# Editing a minibinder against 4-carboxymuconolactone decarboxylase

How do you grip a helical surface crowded with charges of both signs? At this site on 4-carboxymuconolactone decarboxylase from Gammaproteobacteria, arginines and glutamates lie among scattered nonpolar side chains, and any polar contact has to compete with water.

The target sequence: MKTRRQRGEEIRREVMSDPFVDRALNNSNDFDAPLQELVMETAWGTVWDRDDLPRATRSLVTIAMLAAMKCSNELKGHVRGALRNGCSVEEIRGVLLHAVPYIGAPASLEAFRSAREVIEEFEKAQQADAE

The starting 82-residue minibinder: QRPSRYASKISEEDLKRAFRRQLRSNGEPTEDIDYSDPRIKKAMAQAARVLIFDLYLEAKAKGGGGSSSSLYDDDDKNYISI

The predicted pose of the binder on its target:
Amino acid sequence: MKTRRQRGEEIRREVMSDPFVDRALNNSNDFDAPLQELVMETAWGTVWDRDDLPRATRSLVTIAMLAAMKCSNELKGHVRGALRNGCSVEEIRGVLLHAVPYIGAPASLEAFRSAREVIEEFEKAQQADAE
Amino acid sequence: QRPSRYASKISEEDLKRAFRRQLRSNGEPTEDIDYSDPRIKKAMAQAARVLIFDLYLEAKAKGGGGSSSSLYDDDDKNYISI
């Protein structure tokens, strides 16, 4: 039987990628390690493990909340996760446009800049001359 | 229209594994997949694009390119994620 911590790490790796999780855990120190464990158990091992929403939908919801809070680094990570979960660029744009009347233009512009960076890198990776 | 150089590094088995992982993550069945179905072929093509992206990012992180738009640049060393 898997603990919430073990299940949380599995899901986090599936959604955000192994390199992402490895970096998060490897960069952690004694001060913030308890936060990583709490996030692993409560977000990933509990909320993300529910079956009442598809993971693609959870990614779009997360993107909307991060845009509202102006958490640009986290937003970039979750835009990558959304693409990995099968969300389209059009769906990501749609969520961010939907947020505009609720969070205002400045927060929306910041969110669009962050999402655009990830989407442009995603498209660049598909090109024959990618580095 | 040459494919990305990372496309040649993806075996059919790797692609099918990644695709099944995506289906599972979205609560969809992972058995009895008809790979000849055009809808499945389209979804597989998208899964391949994701794998290419992951390989690209891994290569950028190892090579230390000068791009300021990299998701794995030096600022990520101190990133504490959620």

All structures and binding outcomes here were computed rather than measured. Each mutant was compared with the parent sequence, meaning the best design up to that point.

## D74F

Taken alone, D74F was predicted to bind about as tightly as the parent sequence. Asp74, in the binder's third helix, had no steady partner, whereas phenylalanine lay against target Phe20 and Gly77. Binder Phe53 also picked up target Val118. The added nonpolar contact brought no evident benefit, so Asp74 stayed.

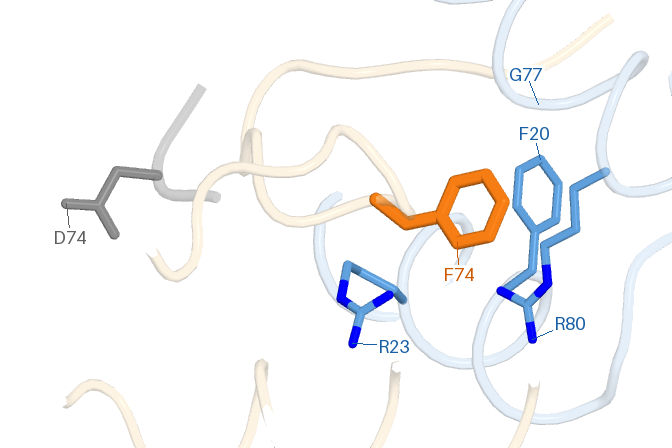
D74F near target Phe20, Arg23, Gly77 and Arg80, with the old binder laid onto the new pose (old side chain gray, new one orange, target residues blue). Only one of the repeated predictions is pictured each time, with dashes for its possible hydrogen bonds; the text counts only contacts that most of the models share.

## D54E

With D54E, the modelled binder held the target more tightly. Both acids, at this position in the second helix, formed a salt bridge with target Arg84, but glutamate reaches one methylene farther.

Contacts along the binder's first helix changed too. Its Arg21 settled against target Arg84, and its Gln22 and Ser25 gained hydrogen bonds to the target backbone at Arg84 and Arg55, respectively. Binder Asn26 lost its bonds to the backbone of target Arg55, Ala56 and Asn85. The longer acid may have let the helices seat better while preserving the bridge. D54E was carried forward.

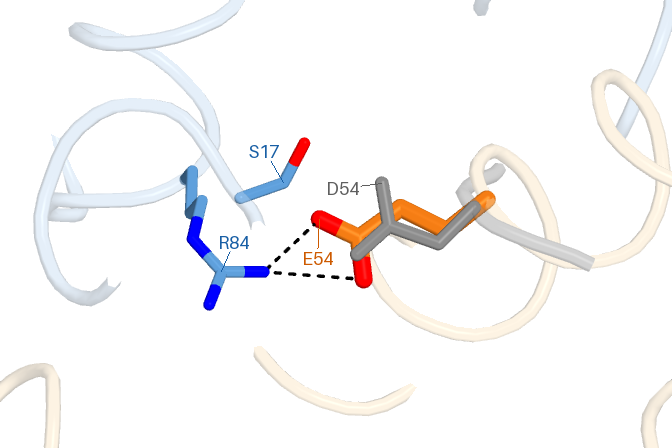
D54E beside target Ser17 and Arg84.

## F53N

F53N was predicted to lower affinity sharply and was dropped. The ring of Phe53, in the binder's second helix, had rested against target Arg80, Glu121, Phe122 and Ala125. With asparagine, no reliable binding arrangement emerged. A small polar amide probably could not replace a ring covering both nonpolar residues and the carbon stems of charged ones.

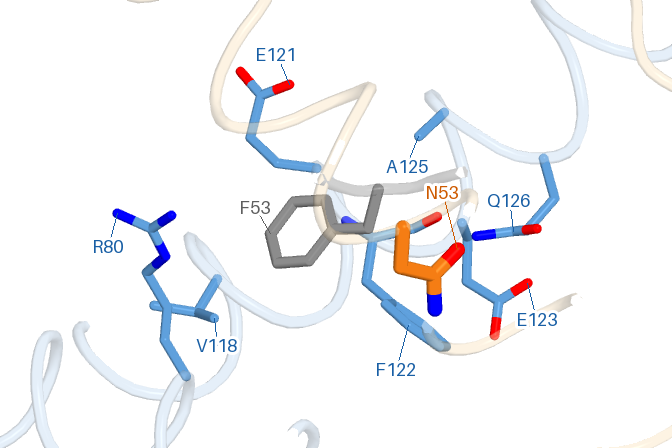
F53N laid onto the earlier design's pose, near target Arg80, Glu121, Phe122 and Ala125.

## Y79D

The computed effect of Y79D on binding was neutral. Tyr79, in the binder's C-terminal loop, had touched target Asn73 and Glu74 and hydrogen-bonded to the latter's backbone. Aspartate instead formed a salt bridge with target Arg23 and a backbone hydrogen bond to target Asn27.

Binder Ile80 gained contacts with target Asn27 and Gln36, but binder Asp73 lost its own bridge to target Arg23. This looked like an even trade, and tyrosine stayed.

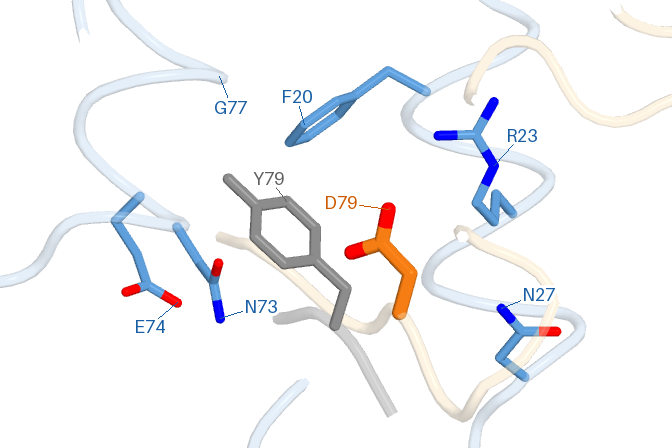
Y79D among target Arg23, Asn27, Asn73 and Glu74.

## Y79K

On its own, Y79K was expected to match the parent sequence in affinity. Lysine still touched target Asn73 but gave up tyrosine's contacts with target Glu74, and the bridge from binder Asp73 to target Arg23 again disappeared. Those interactions apparently contributed little. The edit was not kept.

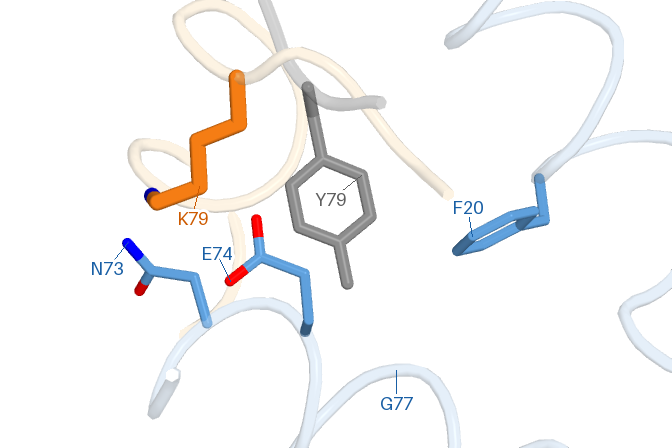
Y79K near target Phe20, Asn73 and Glu74.

## F53V

With V53 in place of phenylalanine, the F53V mutant bound far more loosely in the prediction and was discarded. Where the ring had fitted against target Arg80, Glu121, Phe122 and Ala125, valine left no trustworthy pose to inspect. Since both valine and asparagine fared badly, this position likely needed the ring's size and shape, beyond simple hydrophobicity.

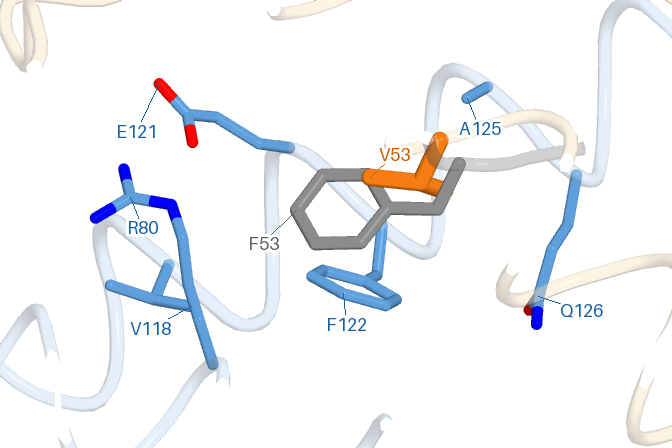
F53V with target Arg80, Val118, Glu121, Phe122 and Ala125.

## S4G, R5K and Q46R

The mutant combining S4G, R5K and Q46R was predicted to enhance affinity and became the parent sequence. In the binder's N-terminal loop, Ser4 had leaned on target Asp129, which glycine only grazed. Binder Lys5 kept the backbone hydrogen bonds that arginine had made to that same residue. In the binder's second helix, neither Gln46 nor Arg46 had a lasting target contact.

These contacts did not explain the gain, and no edit was tested separately, so none could be given the credit.

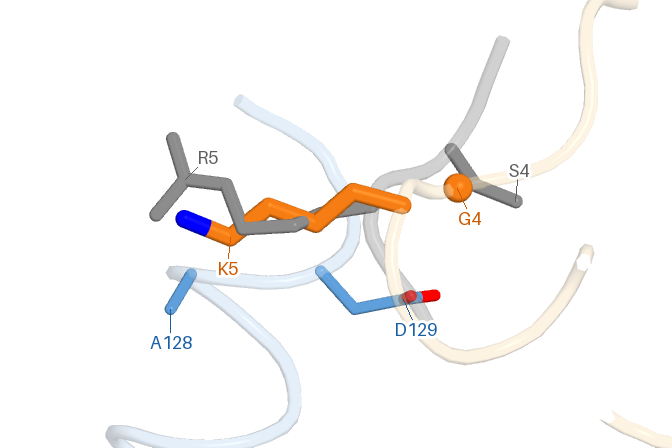
S4G and R5K beside target Ala128 and Asp129.

## D75N

D75N had a neutral effect on predicted binding. Asp75, in the binder's third helix, had only brushed target Arg23, while asparagine made a backbone hydrogen bond to target Asn27. Binder Leu57 also met target Arg80, and binder Ser70 bonded to target Glu117. New hydrogen bonds may merely have replaced bonds to water, and the edit was set aside.

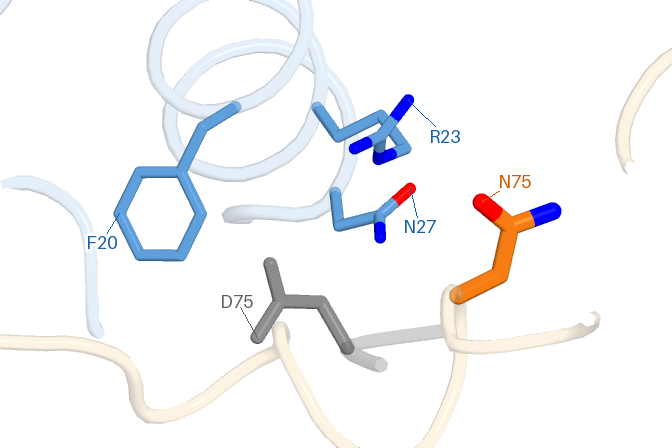
D75N near target Phe20, Arg23 and Asn27.

## S69T

By itself, S69T was modelled as binding about as well as the parent sequence. Neither serine nor threonine at this binder loop position steadily engaged the target, which may explain the indifference. Binder Ile82 gained a backbone hydrogen bond to target His78, but the edit was not adopted.

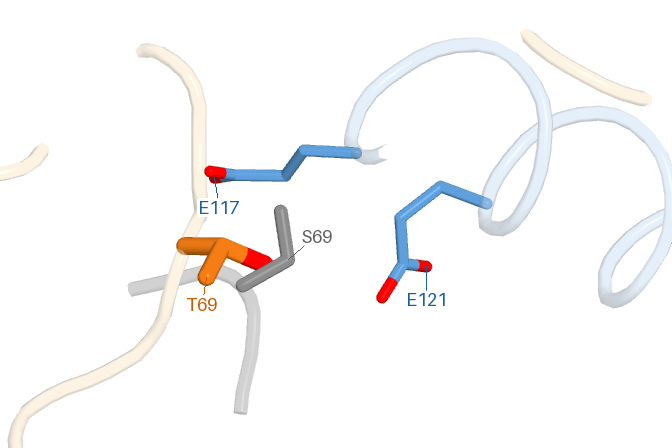
S69T with target Glu117 and Glu121.

## N26R

With N26R, the binder was predicted to hold the target more tightly. Asn26, in the binder's first helix, by now only skimmed target Pro54, Ala56 and Asn85. Arginine hydrogen-bonded to the backbone of target Gly86 and formed a salt bridge with target Glu91. Elsewhere, binder Tyr72 came to rest on target Arg23 and Arg80.

The long, positive side chain plausibly helped by reaching partners that the short amide had left unused. N26R joined the parent sequence.

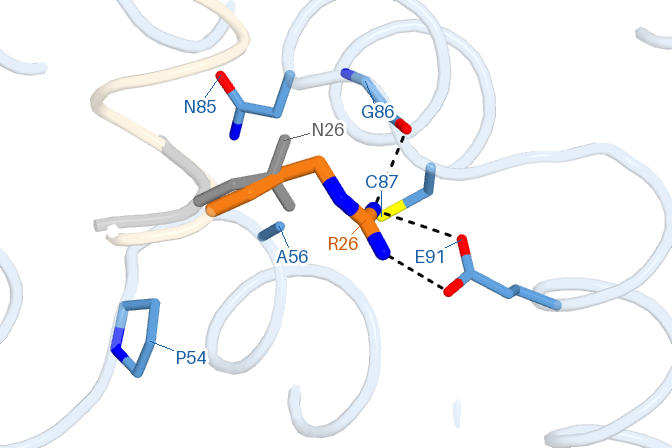
N26R among target Pro54, Ala56, Asn85, Gly86 and Glu91.

## E58S

E58S came out as affinity-preserving in the calculation. Glu58, in the binder's second helix, had touched target Pro19 and formed a salt bridge with target Arg23, and serine did neither. That bridge was perhaps worth little more than the cost of stripping water from its charges. The parent sequence was unchanged.

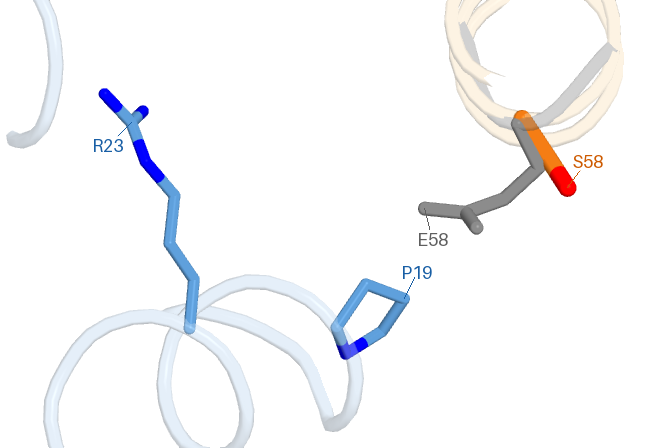
E58S beside target Pro19 and Arg23.

## D75G

The predicted effect of D75G on binding was neutral. Neither residue at this third-helix position held a steady target contact, although binder Tyr72 lost touch with target Arg80. Glycine often destabilizes helices, yet no penalty was apparent here. Aspartate was retained.

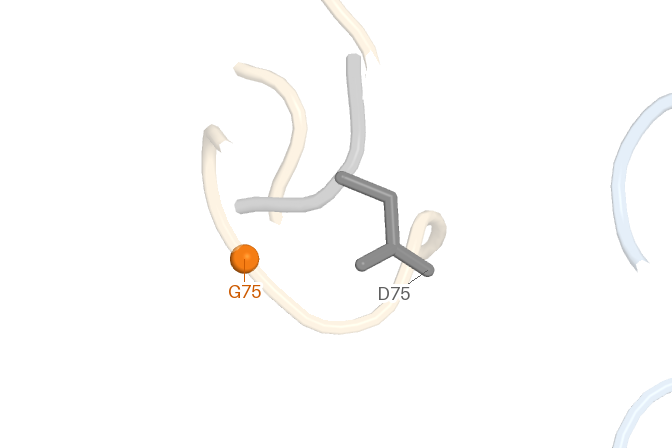
D75G with the old binder laid onto the new pose and no target residue close enough to draw.

## K77L

Taken alone, K77L was expected to bind as tightly as the parent sequence. Lys77, in the binder's third helix, had made a backbone hydrogen bond to target Asn27, which leucine scarcely reached. Neither that bond nor the positive charge seemed essential, but the edit offered no advantage and was left out.

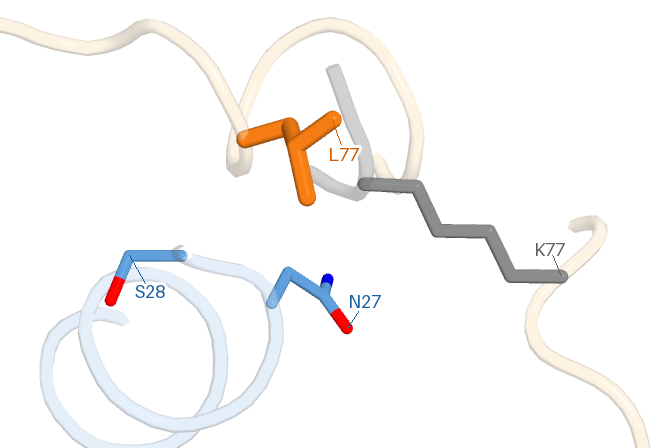
K77L next to target Asn27 and Ser28.

## Y79D on the updated parent sequence

In this background, Y79D was again modelled as binding much like the parent sequence. Tyrosine's packing against target Phe20, Asn73 and Glu74 gave way to a salt bridge with target Arg23 and a backbone hydrogen bond to target Asn27. Binder Ile80 gained target Asn27 and Gln36 as partners, and binder Ile82 met target Val39. The tail seemed to have comparably good alternative arrangements, and tyrosine stayed.

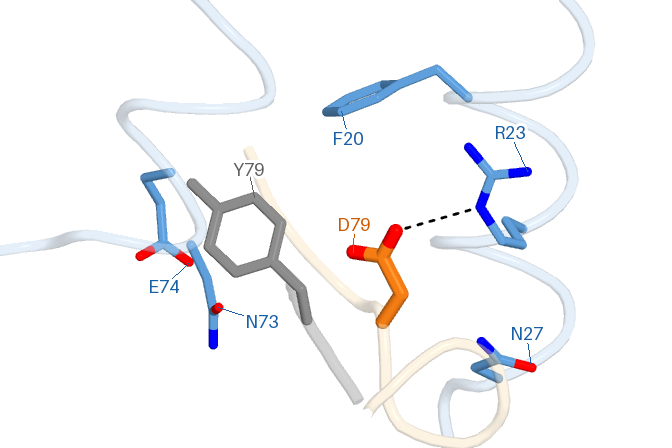
Y79D with target Phe20, Arg23, Asn27, Asn73 and Glu74.

## I52Y

I52Y was predicted to cut affinity severely and was rejected. Both isoleucine and tyrosine, at this position in the binder's second helix, lay against target Asp129. Binder Ser25 merely shifted its hydrogen bond with target Asn85 to that residue's backbone.

The contacts did not account for so large a loss. One possibility is that the bulkier ring disturbed how the helix sat, right beside binder Phe53.

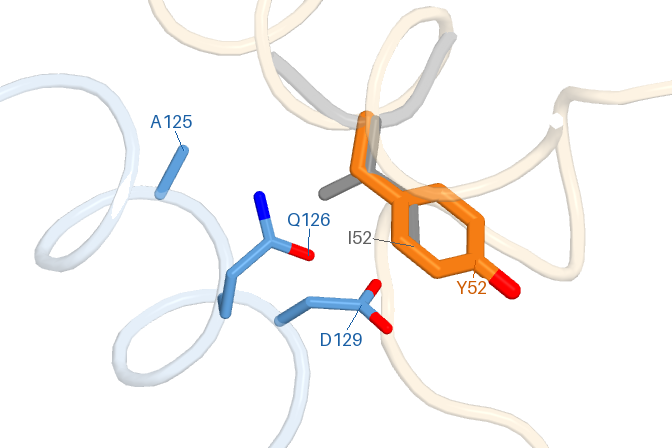
I52Y near target Ala125, Gln126 and Asp129.

## Y79Q

Y79Q had no clear effect on computed binding and was not kept. Glutamine in the binder's tail preserved contact with target Phe20 but lost target Asn73 and Glu74, while binder Tyr72 parted from target Arg80. An acid, a base and an amide had each matched tyrosine, suggesting that this side chain mattered little.

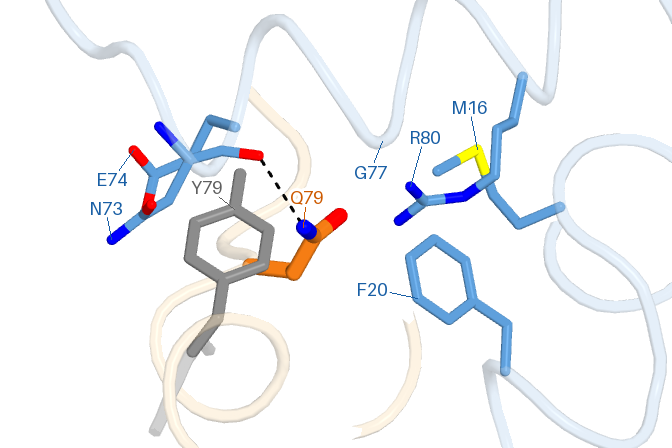
Y79Q near target Phe20, Asn73, Glu74 and Arg80, with the old binder laid onto the new pose.

## The resulting design and what the predictions favored

The best design carried S4G, R5K, N26R, Q46R and D54E. It was predicted to bind far better than the start, with a confidently modelled interface.

Its sequence: QRPGKYASKISEEDLKRAFRRQLRSRGEPTEDIDYSDPRIKKAMARAARVLIFELYLEAKAKGGGGSSSSLYDDDDKNYISI

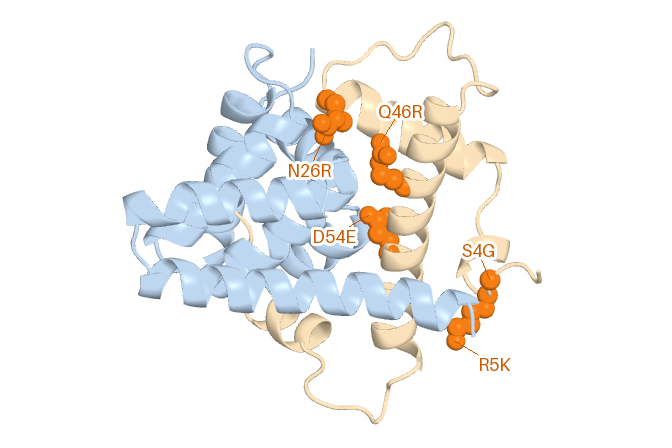
The whole final complex, with the target pale blue, the binder pale orange and side chains that differ from the start as orange spheres.

The predictions favored a large aromatic side chain at binder position 53, against target Arg80, Val118, Glu121, Phe122 and Ala125. On either side, they preferred isoleucine to tyrosine at binder position 52, and glutamate to aspartate at 54, facing target Arg84. They also favored arginine at binder position 26, within reach of target Glu91 and the Gly86 backbone. S4G, R5K and Q46R were supported only as a set.

Binder positions 58, 69, 74, 75, 77 and 79 tolerated the edits tried, and new contacts there brought no predicted gain. The changes to avoid were shrinking binder Phe53, whether to a polar or a nonpolar residue, and putting a bulky tyrosine in place of binder Ile52.